# Antibody Fv variants against Ruegeria dihydrodipicolinate reductase

Target, dihydrodipicolinate reductase from Ruegeria: MRRFALILAAVPTWAMADGFMPLFGDEIRAALAGRELVYEGGARQSFDASGGTVYVTDRPSQGRWSLRGDLFCSLWPPSDLWACYTVASDGERVRFVGQGGDITDGTYAQ

Starting Fv, numbered sequentially along each chain: VH: EVQLVQSGAEVKKPGESLKISCKGSGYTSTGYFIGWVRQMPGKGLEWMGIIMPDLGVTRYSPSFQGQVTISADKSITTAYLQWSSLKASDTAMYYCARMGLGPRIKNAHWGQGTLVTVSS VL: DIVMTQTPLSSPVTLGQPASISCRSSQSLLYSDGKNLLYWLQQRPGQPPRLLIYEASNRYSGVPDRFSGSGAGTDFTLKISRVEAEDVGVYYCMQGLQMPLTFGGGTKVEIK

This is the structural model for those sequences.
């Protein structure tokens, strides 16, 4: 997982070109907990309600996730730095926006 | 064919509760919102709020925040608009609408409307 | 909230003559992809609204070509080149850029 410094002063991106609605607080938990996303290239990520997350490419990677206010944050050992993102959804996909503006979109798995 | 069918007209007294419905058909459910629009007699259209049924996420226009509840039961493709205590000023036509968000608004489907009359 | 201002409030028109409706937003509706998120709706008497124009200038499916939209930024126009009896109703602009979504006050088109 490639991610960034904490986002400050960011305006929610819900009115973006692709129709994503910004999610806040516990709405992020509702969008992620107990669900699985598929990313471009076929990687998958699941989000356990207790704060575990597994990112699967050719091999699984185990990490942690949490919410800090209106930000989704994740931690991927051996790194000890939390990367935080704003989160949006269009109802089919979840968009993570990093501090540098990098966009990662996942589609809900069936 | 996408269709939205709303529950029938209602005549109520101030202080009564009410829940009206908007049942959708002809689509599977993702990538859109259901919104509620009020039209008071002789007046224009006002967005009240929206729900994204798949996520259960709601957003209310400020003047309607705390005044109504928007909900959905996606197992039956139905959205709801609900008052706990009606006022005479709630007399209006209420429409539901289905559309995408922002740049995904390239079509829109509207229910036939539900007339709510609140008088003592 | 983005305020949408429509003029005129009423547009009585002789059959076959043009009508022009103005919509001004309190802030630019230009989205990052270059599209203006401005929509025109028609509400015929006793009917629900229907979409006429999306993204300022694109006619929705089934909308006659006598309807055209133009404009950008904060200023938008709906034109009906030759008004027909079926065009009687109230026309609304709507912005799709920002929550809450907001409508203009409406313009009544009627045959005089």
């Amino acid at each position: 997982m490639r991610r960034f410094a904490l986002i400050l002063a960011a305006v929610p991106t819900w009115a973006m070109a692709d129709g994503f609605m910004p999610l806040f607080g516990d709405e992020i938990r509702a969008a992620l907990a107990g669900r699985e996303l598929v990313y471009e290239g076929g990687a998958r990520q699941s989000f356990d309600a207790s704060g575990g997350t597994v990112y699967v490419t050719d091999r699984p990677s185990q990490g942690r996730w949490s919410l800090r206010g209106d930000l989704f944050c994740s931690l991927w050992p051996p790194s000890d730095l939390w990367a935080c993102y704003t989160v949006a959804s269009d109802g089919e996909r979840v968009r993570f926006v990093g501090q540098g503006g990098d966009i990662t979109d996942g589609t809900y798995a069936q | 064919e996408v269709q939205l069918v709303q529950s029938g007209a209602e005549v109520k007294k101030p202080g009564e509760s009410l829940k009206i419905s908007c049942k959708g058909s002809g689509y599977t459910s993702t990538g859109y919102f259901i919104g509620w629009v009020r039209q008071m007699p002789g007046k224009g259209l006002e967005w009240m709020g929206i729900i994204m049924p798949d996520l259960g996420v709601t957003r209310y226009s400020p003047s309607f925040q705390g005044q109504v509840t928007i909900s959905a039961d996606k197992s039956i493709t139905t959205a709801y608009l609900q008052w706990s205590s009606l006022k005479a000023s709630d007399t209006a036509m209420y429409y539901c609408a289905r559309m995408g968000l922002g740049p995904r608004i390239k079509n829109a489907h509207w229910g036939q409307g539900t007339l709510v009359t609140v008088s003592s | 909230d983005i305020v949408m201002t429509q003029t005129p409030l009423s547009s009585p028109v002789t059959l076959g003559q043009p009508a022009s409706i103005s919509c001004r937003s309190s802030q630019s509706l230009l989205y990052s992809d270059g599209k203006n998120l401005l929509y025109w709706l028609q509400q015929r008497p006793g009917q629900p609204p229907r979409l006429l124009i999306y993204e300022a200038s694109n006619r929705y499916s089934g909308v006659p070509d006598r309807f055209s939209g133009s404009g950008a930024g904060t200023d938008f126009t709906l034109k009906i080149s030759r008004v027909e009896a079926e065009d009687v109703g109230v026309y609304y602009c709507m912005q799709g850029l920002q929550m809450p979504l907001t409508f203009g006050g409406g313009t009544k088109v009627e045959i005089k």

All structures and binding outcomes here were computed, and none was measured.

1. Histidine in place of heavy-chain Met52, with leucine in place of heavy-chain Arg59, was predicted to impair binding relative to the start. Met52 had packed against target Met21 and Asp90. Arg59 had lain against target Met21 and Phe24, hydrogen-bonded to the Pro22 backbone and formed a salt bridge with Glu27. The variant gave no reliable pose. Leucine's side chain can make neither polar contact, a plausible cost, but the two changes were not separated.

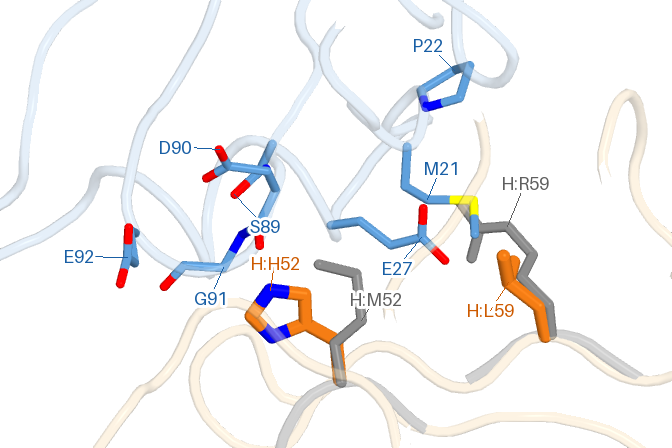
Heavy-chain His52 and Leu59 (orange) overlaid on the old side chains (gray), with target residues including Met21, Pro22, Glu27 and Asp90 (blue). Throughout, dashed lines are the polar contacts of just the one model drawn; a bond that most other predictions lack is treated as absent in the text.

2. With alanine in place of heavy-chain Leu55, predicted binding went down. Leucine had rested against Ala31 in a target helix. The variant could not be placed with confidence, but a lone methyl group was probably too short to keep that nonpolar contact.

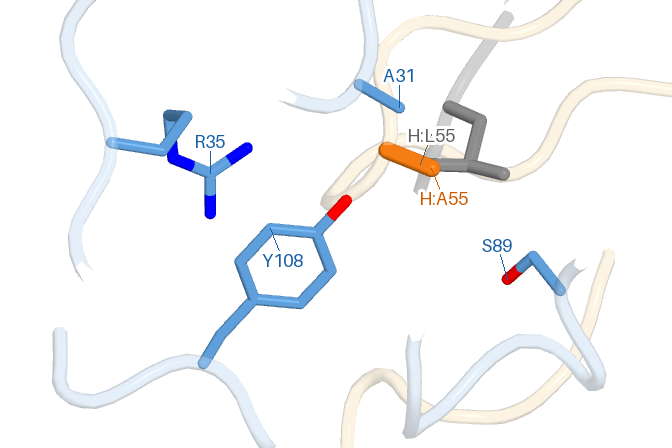
Alanine in place of heavy-chain Leu55, with target Ala31, Arg35, Ser89 and Tyr108.

3. The change was alanine in place of heavy-chain Arg59, and the computed verdict was strongly destabilizing for binding. No dependable pose emerged. Alanine lacks both the long stem and the charged tip of arginine, so it presumably gave up the packing together with the bonds to target Pro22 and Glu27.

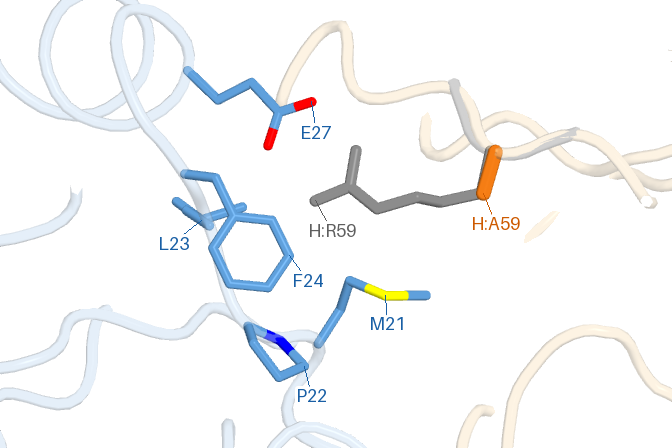
Alanine overlaid on heavy-chain Arg59, with target Met21, Pro22, Phe24 and Glu27.

4. Tryptophan in place of both heavy-chain Pro103 and light-chain Tyr31 was a predicted impairment. The proline had sat against target Gly19 and the tyrosine against target Ala17. Two bulky indoles may have crowded this stretch of the target, although their placement was uncertain and neither was tried alone.

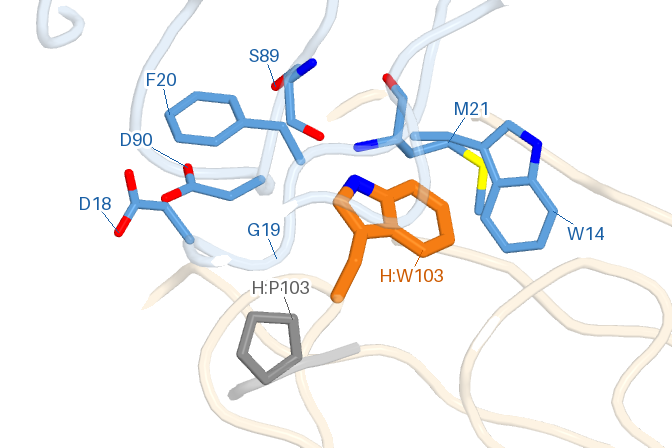
Tryptophan overlaid on heavy-chain Pro103, with target Trp14, Asp18, Gly19 and Met21.

5. When lysine went in place of heavy-chain Thr30 and tyrosine in place of heavy-chain Gly31, modelled binding fell. Thr30 had only grazed target Gly91, and Gly31 had brushed the target loop from Asp90 to Glu92. Larger side chains may not have fitted there, but without a trustworthy pose the cause stayed open.

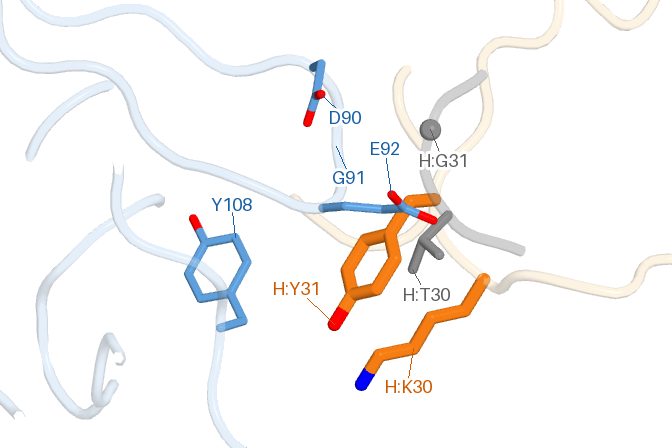
Lysine and tyrosine overlaid on heavy-chain Thr30 and Gly31, with target Asp90, Gly91 and Glu92.

6. For asparagine in place of heavy-chain Arg59, the prediction was a large loss of binding. The model did not settle on a pose. Asparagine can donate hydrogen bonds but is short and neutral, which suggested that polarity alone could not replace arginine's reach and charge opposite target Glu27.

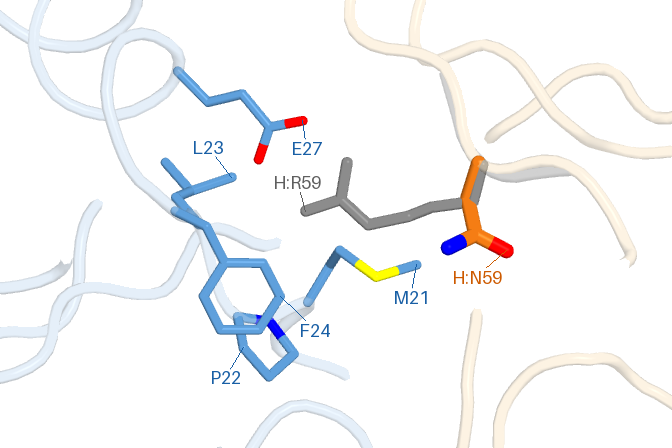
Asparagine overlaid on heavy-chain Arg59, with target Met21, Pro22, Phe24 and Glu27.

7. Threonine in place of light-chain Leu97 was a probable wash for predicted binding. Leucine had made no consistent target contact, and threonine only skimmed target Met16. Elsewhere, light-chain Tyr31 gained a hydrogen bond to the backbone of target Gly19, while heavy-chain Leu101 lost its packing against that glycine. These shifts may have cancelled, and the change was not kept.

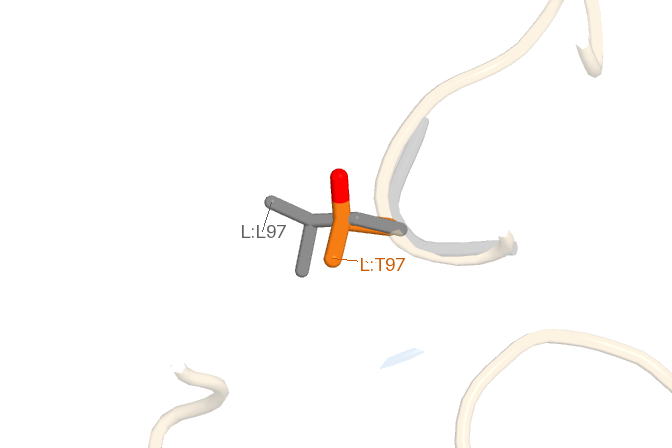
Threonine in place of light-chain Leu97, with no target residue near enough to be drawn.

8. This variant had tyrosine in place of heavy-chain Gly31 and tryptophan in place of light-chain Tyr31, and was computed to destabilize binding. The original residues had lain by the target's Asp90 loop and Ala17, respectively, and the new contacts could not be established. Both changes had appeared in earlier unfavorable pairs, but neither was isolated.

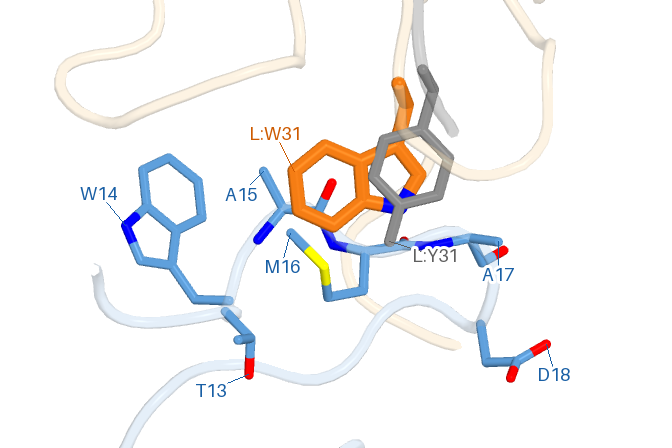
Tryptophan overlaid on light-chain Tyr31, with target Thr13 through Asp18.

9. Asparagine in place of heavy-chain Gly31 was expected to impair binding. No firm pose showed what became of glycine's light contact with target Asp90, Gly91 and Glu92. As a single change, it suggested that this position benefited from glycine's small size or backbone freedom.

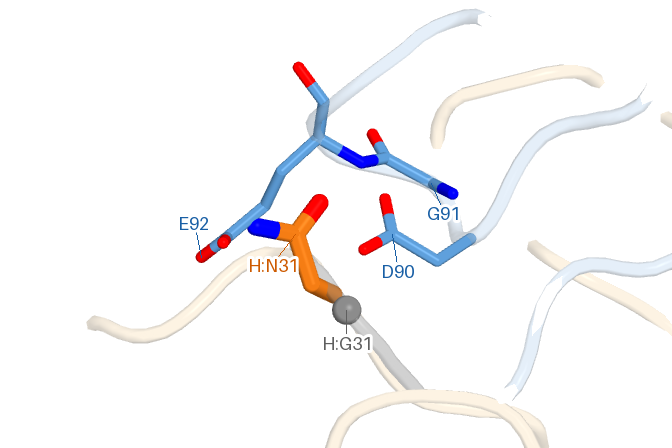
Asparagine overlaid on heavy-chain Gly31, with target Asp90, Gly91 and Glu92.

10. With tyrosine in place of heavy-chain Leu55, computed binding dropped, leaving the start as the best design so far. The ring's placement was uncertain. Since alanine had also fared worse, the contact with target Ala31 seemed to suit a medium aliphatic side chain better than a tiny or aromatic one.

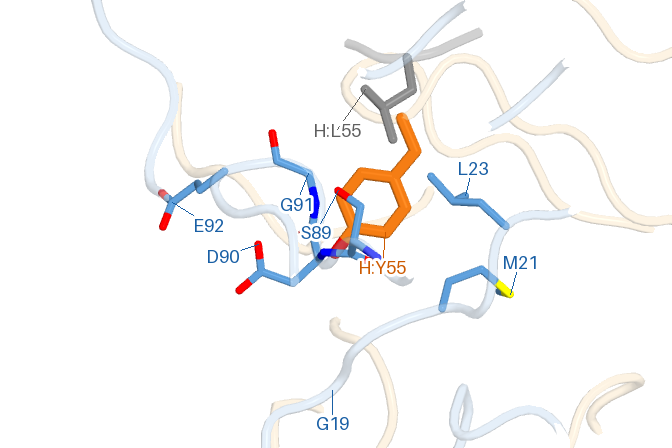
Tyrosine overlaid on heavy-chain Leu55, with target Met21, Leu23 and Ser89 through Glu92.

11. The change was lysine in place of heavy-chain Arg104, and the predicted verdict was strongly stabilizing for binding, making this the best design so far. Arginine had formed salt bridges with target Asp90 and Glu92 while lying near the like charge of Arg93. Lysine kept only the Asp90 bridge and remained near Arg93, and heavy-chain Met52 gained packing against target Gly91. The smaller charged tip may have let this target loop sit more snugly, though the contacts did not explain so large a gain.

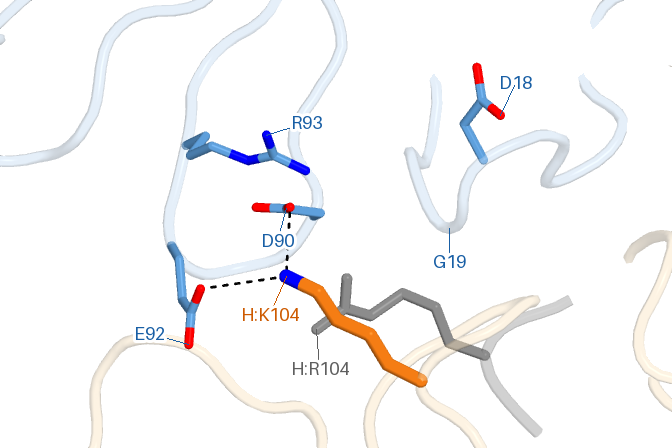
Lysine in place of heavy-chain Arg104, with target Gly19, Asp90, Glu92 and Arg93.

12. Isoleucine in place of heavy-chain Arg59, in the design carrying Lys104, was a severe predicted impairment. Arginine had still engaged target Met21, the Pro22 backbone and Glu27, and the variant yielded no credible pose. Hydrophobic bulk apparently could not stand in for those interactions, just as a small or short polar side chain had not.

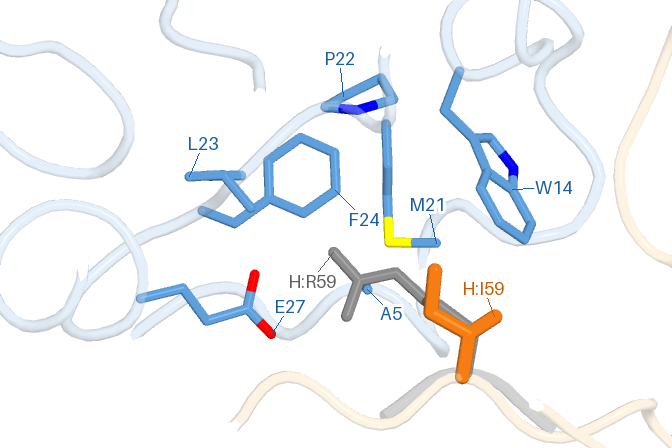
Isoleucine overlaid on heavy-chain Arg59, with target Met21, Pro22, Phe24 and Glu27.

13. When serine went in place of heavy-chain Asp54, predicted binding went up, and the change joined Lys104 in the best design so far. Aspartate had formed a salt bridge with target Arg35. Serine instead nestled against target Gly91 and hydrogen-bonded to its backbone. Heavy-chain Thr30 also gained a hydrogen bond to that backbone, while heavy-chain Gly31 lost one. A close fit to the loop may have been worth more than the salt bridge, whose charges are costly to strip of water.

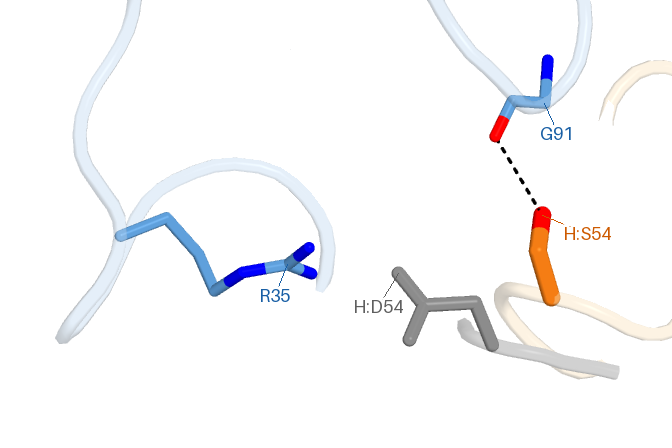
Serine in place of heavy-chain Asp54, with target Arg35 and Gly91.

14. For asparagine in place of heavy-chain Leu101, the computed verdict was weaker binding than the best design so far. Leucine had packed against target Trp14, Gly19 and Met21, whereas asparagine hydrogen-bonded to target Glu92. Heavy-chain Thr30 lost its bond to target Gly91, and heavy-chain Lys104 no longer lay near target Arg93. The new bond and eased repulsion seemingly did not repay the lost contacts, and leucine was retained.

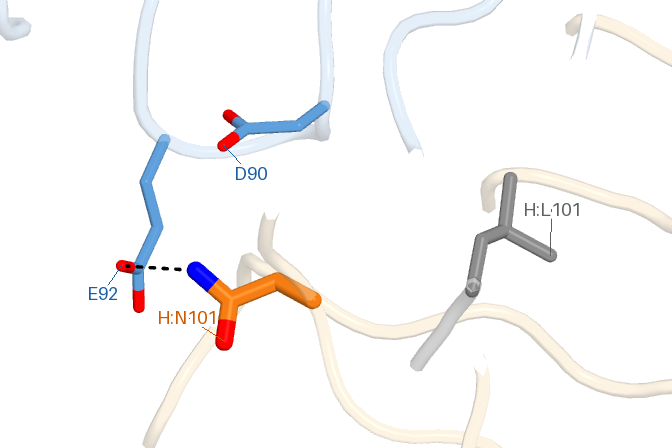
Asparagine in place of heavy-chain Leu101, with target Asp90 and Glu92.

15. Valine in place of heavy-chain Pro103, with asparagine in place of light-chain Asp33, was a predicted improvement, and both were kept. Proline had by then made only glancing contact with target Ala17 and Asp18. Valine packed against both and formed a backbone-to-backbone hydrogen bond with Ala17, plausibly through the amide hydrogen that proline lacks. Light-chain Tyr31 and Leu37 gained packing against target Asp18 and Ala17, respectively, while heavy-chain Ser54 lost its bond to target Gly91. Light-chain position 33 made no lasting target contact in either form. Valine thus offered the more visible explanation, but removing a negative charge may also have mattered, and neither change was tested alone.

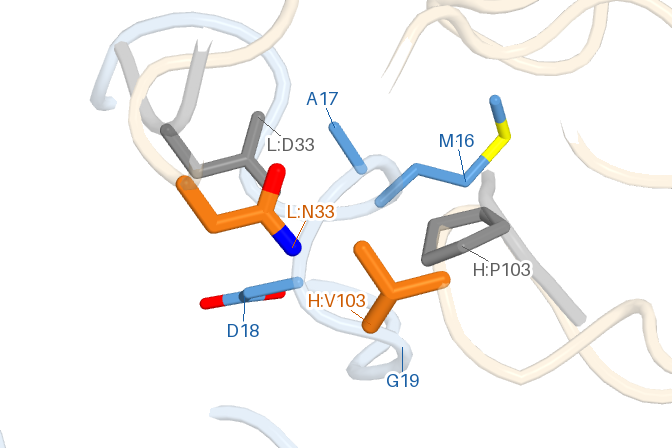
Valine in place of heavy-chain Pro103 and asparagine in place of light-chain Asp33, with target Met16 through Gly19.

The best design overall carried heavy-chain Ser54, Val103 and Lys104 with light-chain Asn33. Its interface was modelled with confidence, and it was predicted to bind far better than the start.

Final Fv: VH: EVQLVQSGAEVKKPGESLKISCKGSGYTSTGYFIGWVRQMPGKGLEWMGIIMPSLGVTRYSPSFQGQVTISADKSITTAYLQWSSLKASDTAMYYCARMGLGVKIKNAHWGQGTLVTVSS VL: DIVMTQTPLSSPVTLGQPASISCRSSQSLLYSNGKNLLYWLQQRPGQPPRLLIYEASNRYSGVPDRFSGSGAGTDFTLKISRVEAEDVGVYYCMQGLQMPLTFGGGTKVEIK

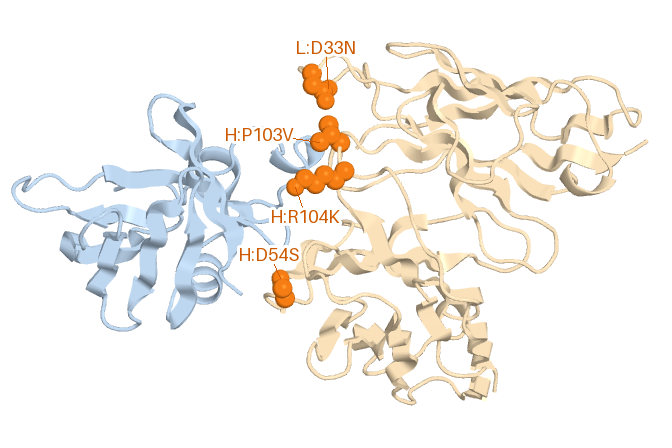
The final complex, with the target pale blue, the binder pale orange and the side chains that differ from the start as orange spheres.

For this target, the predictions favored arginine at heavy-chain 59, where one side chain reached target Met21, Pro22, Phe24 and Glu27. They also favored nonpolar cover around target Met16 and Met21, supplied by heavy-chain Phe33, Met52, Val57 and Leu101 and by light-chain Met99 and Leu101. Of these six, only heavy-chain Leu101 was tested by a single change. Against target Ala31, leucine was preferred at heavy-chain 55.

Along the target loop from Asp90 to Glu92, the predictions favored lysine over arginine at heavy-chain 104, serine over aspartate at 54, and glycine at 31. Near target Ala17 and Asp18, they favored heavy-chain Val103 together with a neutral light-chain Asn33. The changes to avoid, by the same predictions, were replacing heavy-chain Arg59, making heavy-chain Leu55 tiny or aromatic, adding a side chain at heavy-chain Gly31 and making heavy-chain Leu101 polar. Tryptophan at heavy-chain 103 or light-chain 31 also looked unfavorable, though only on the evidence of paired changes.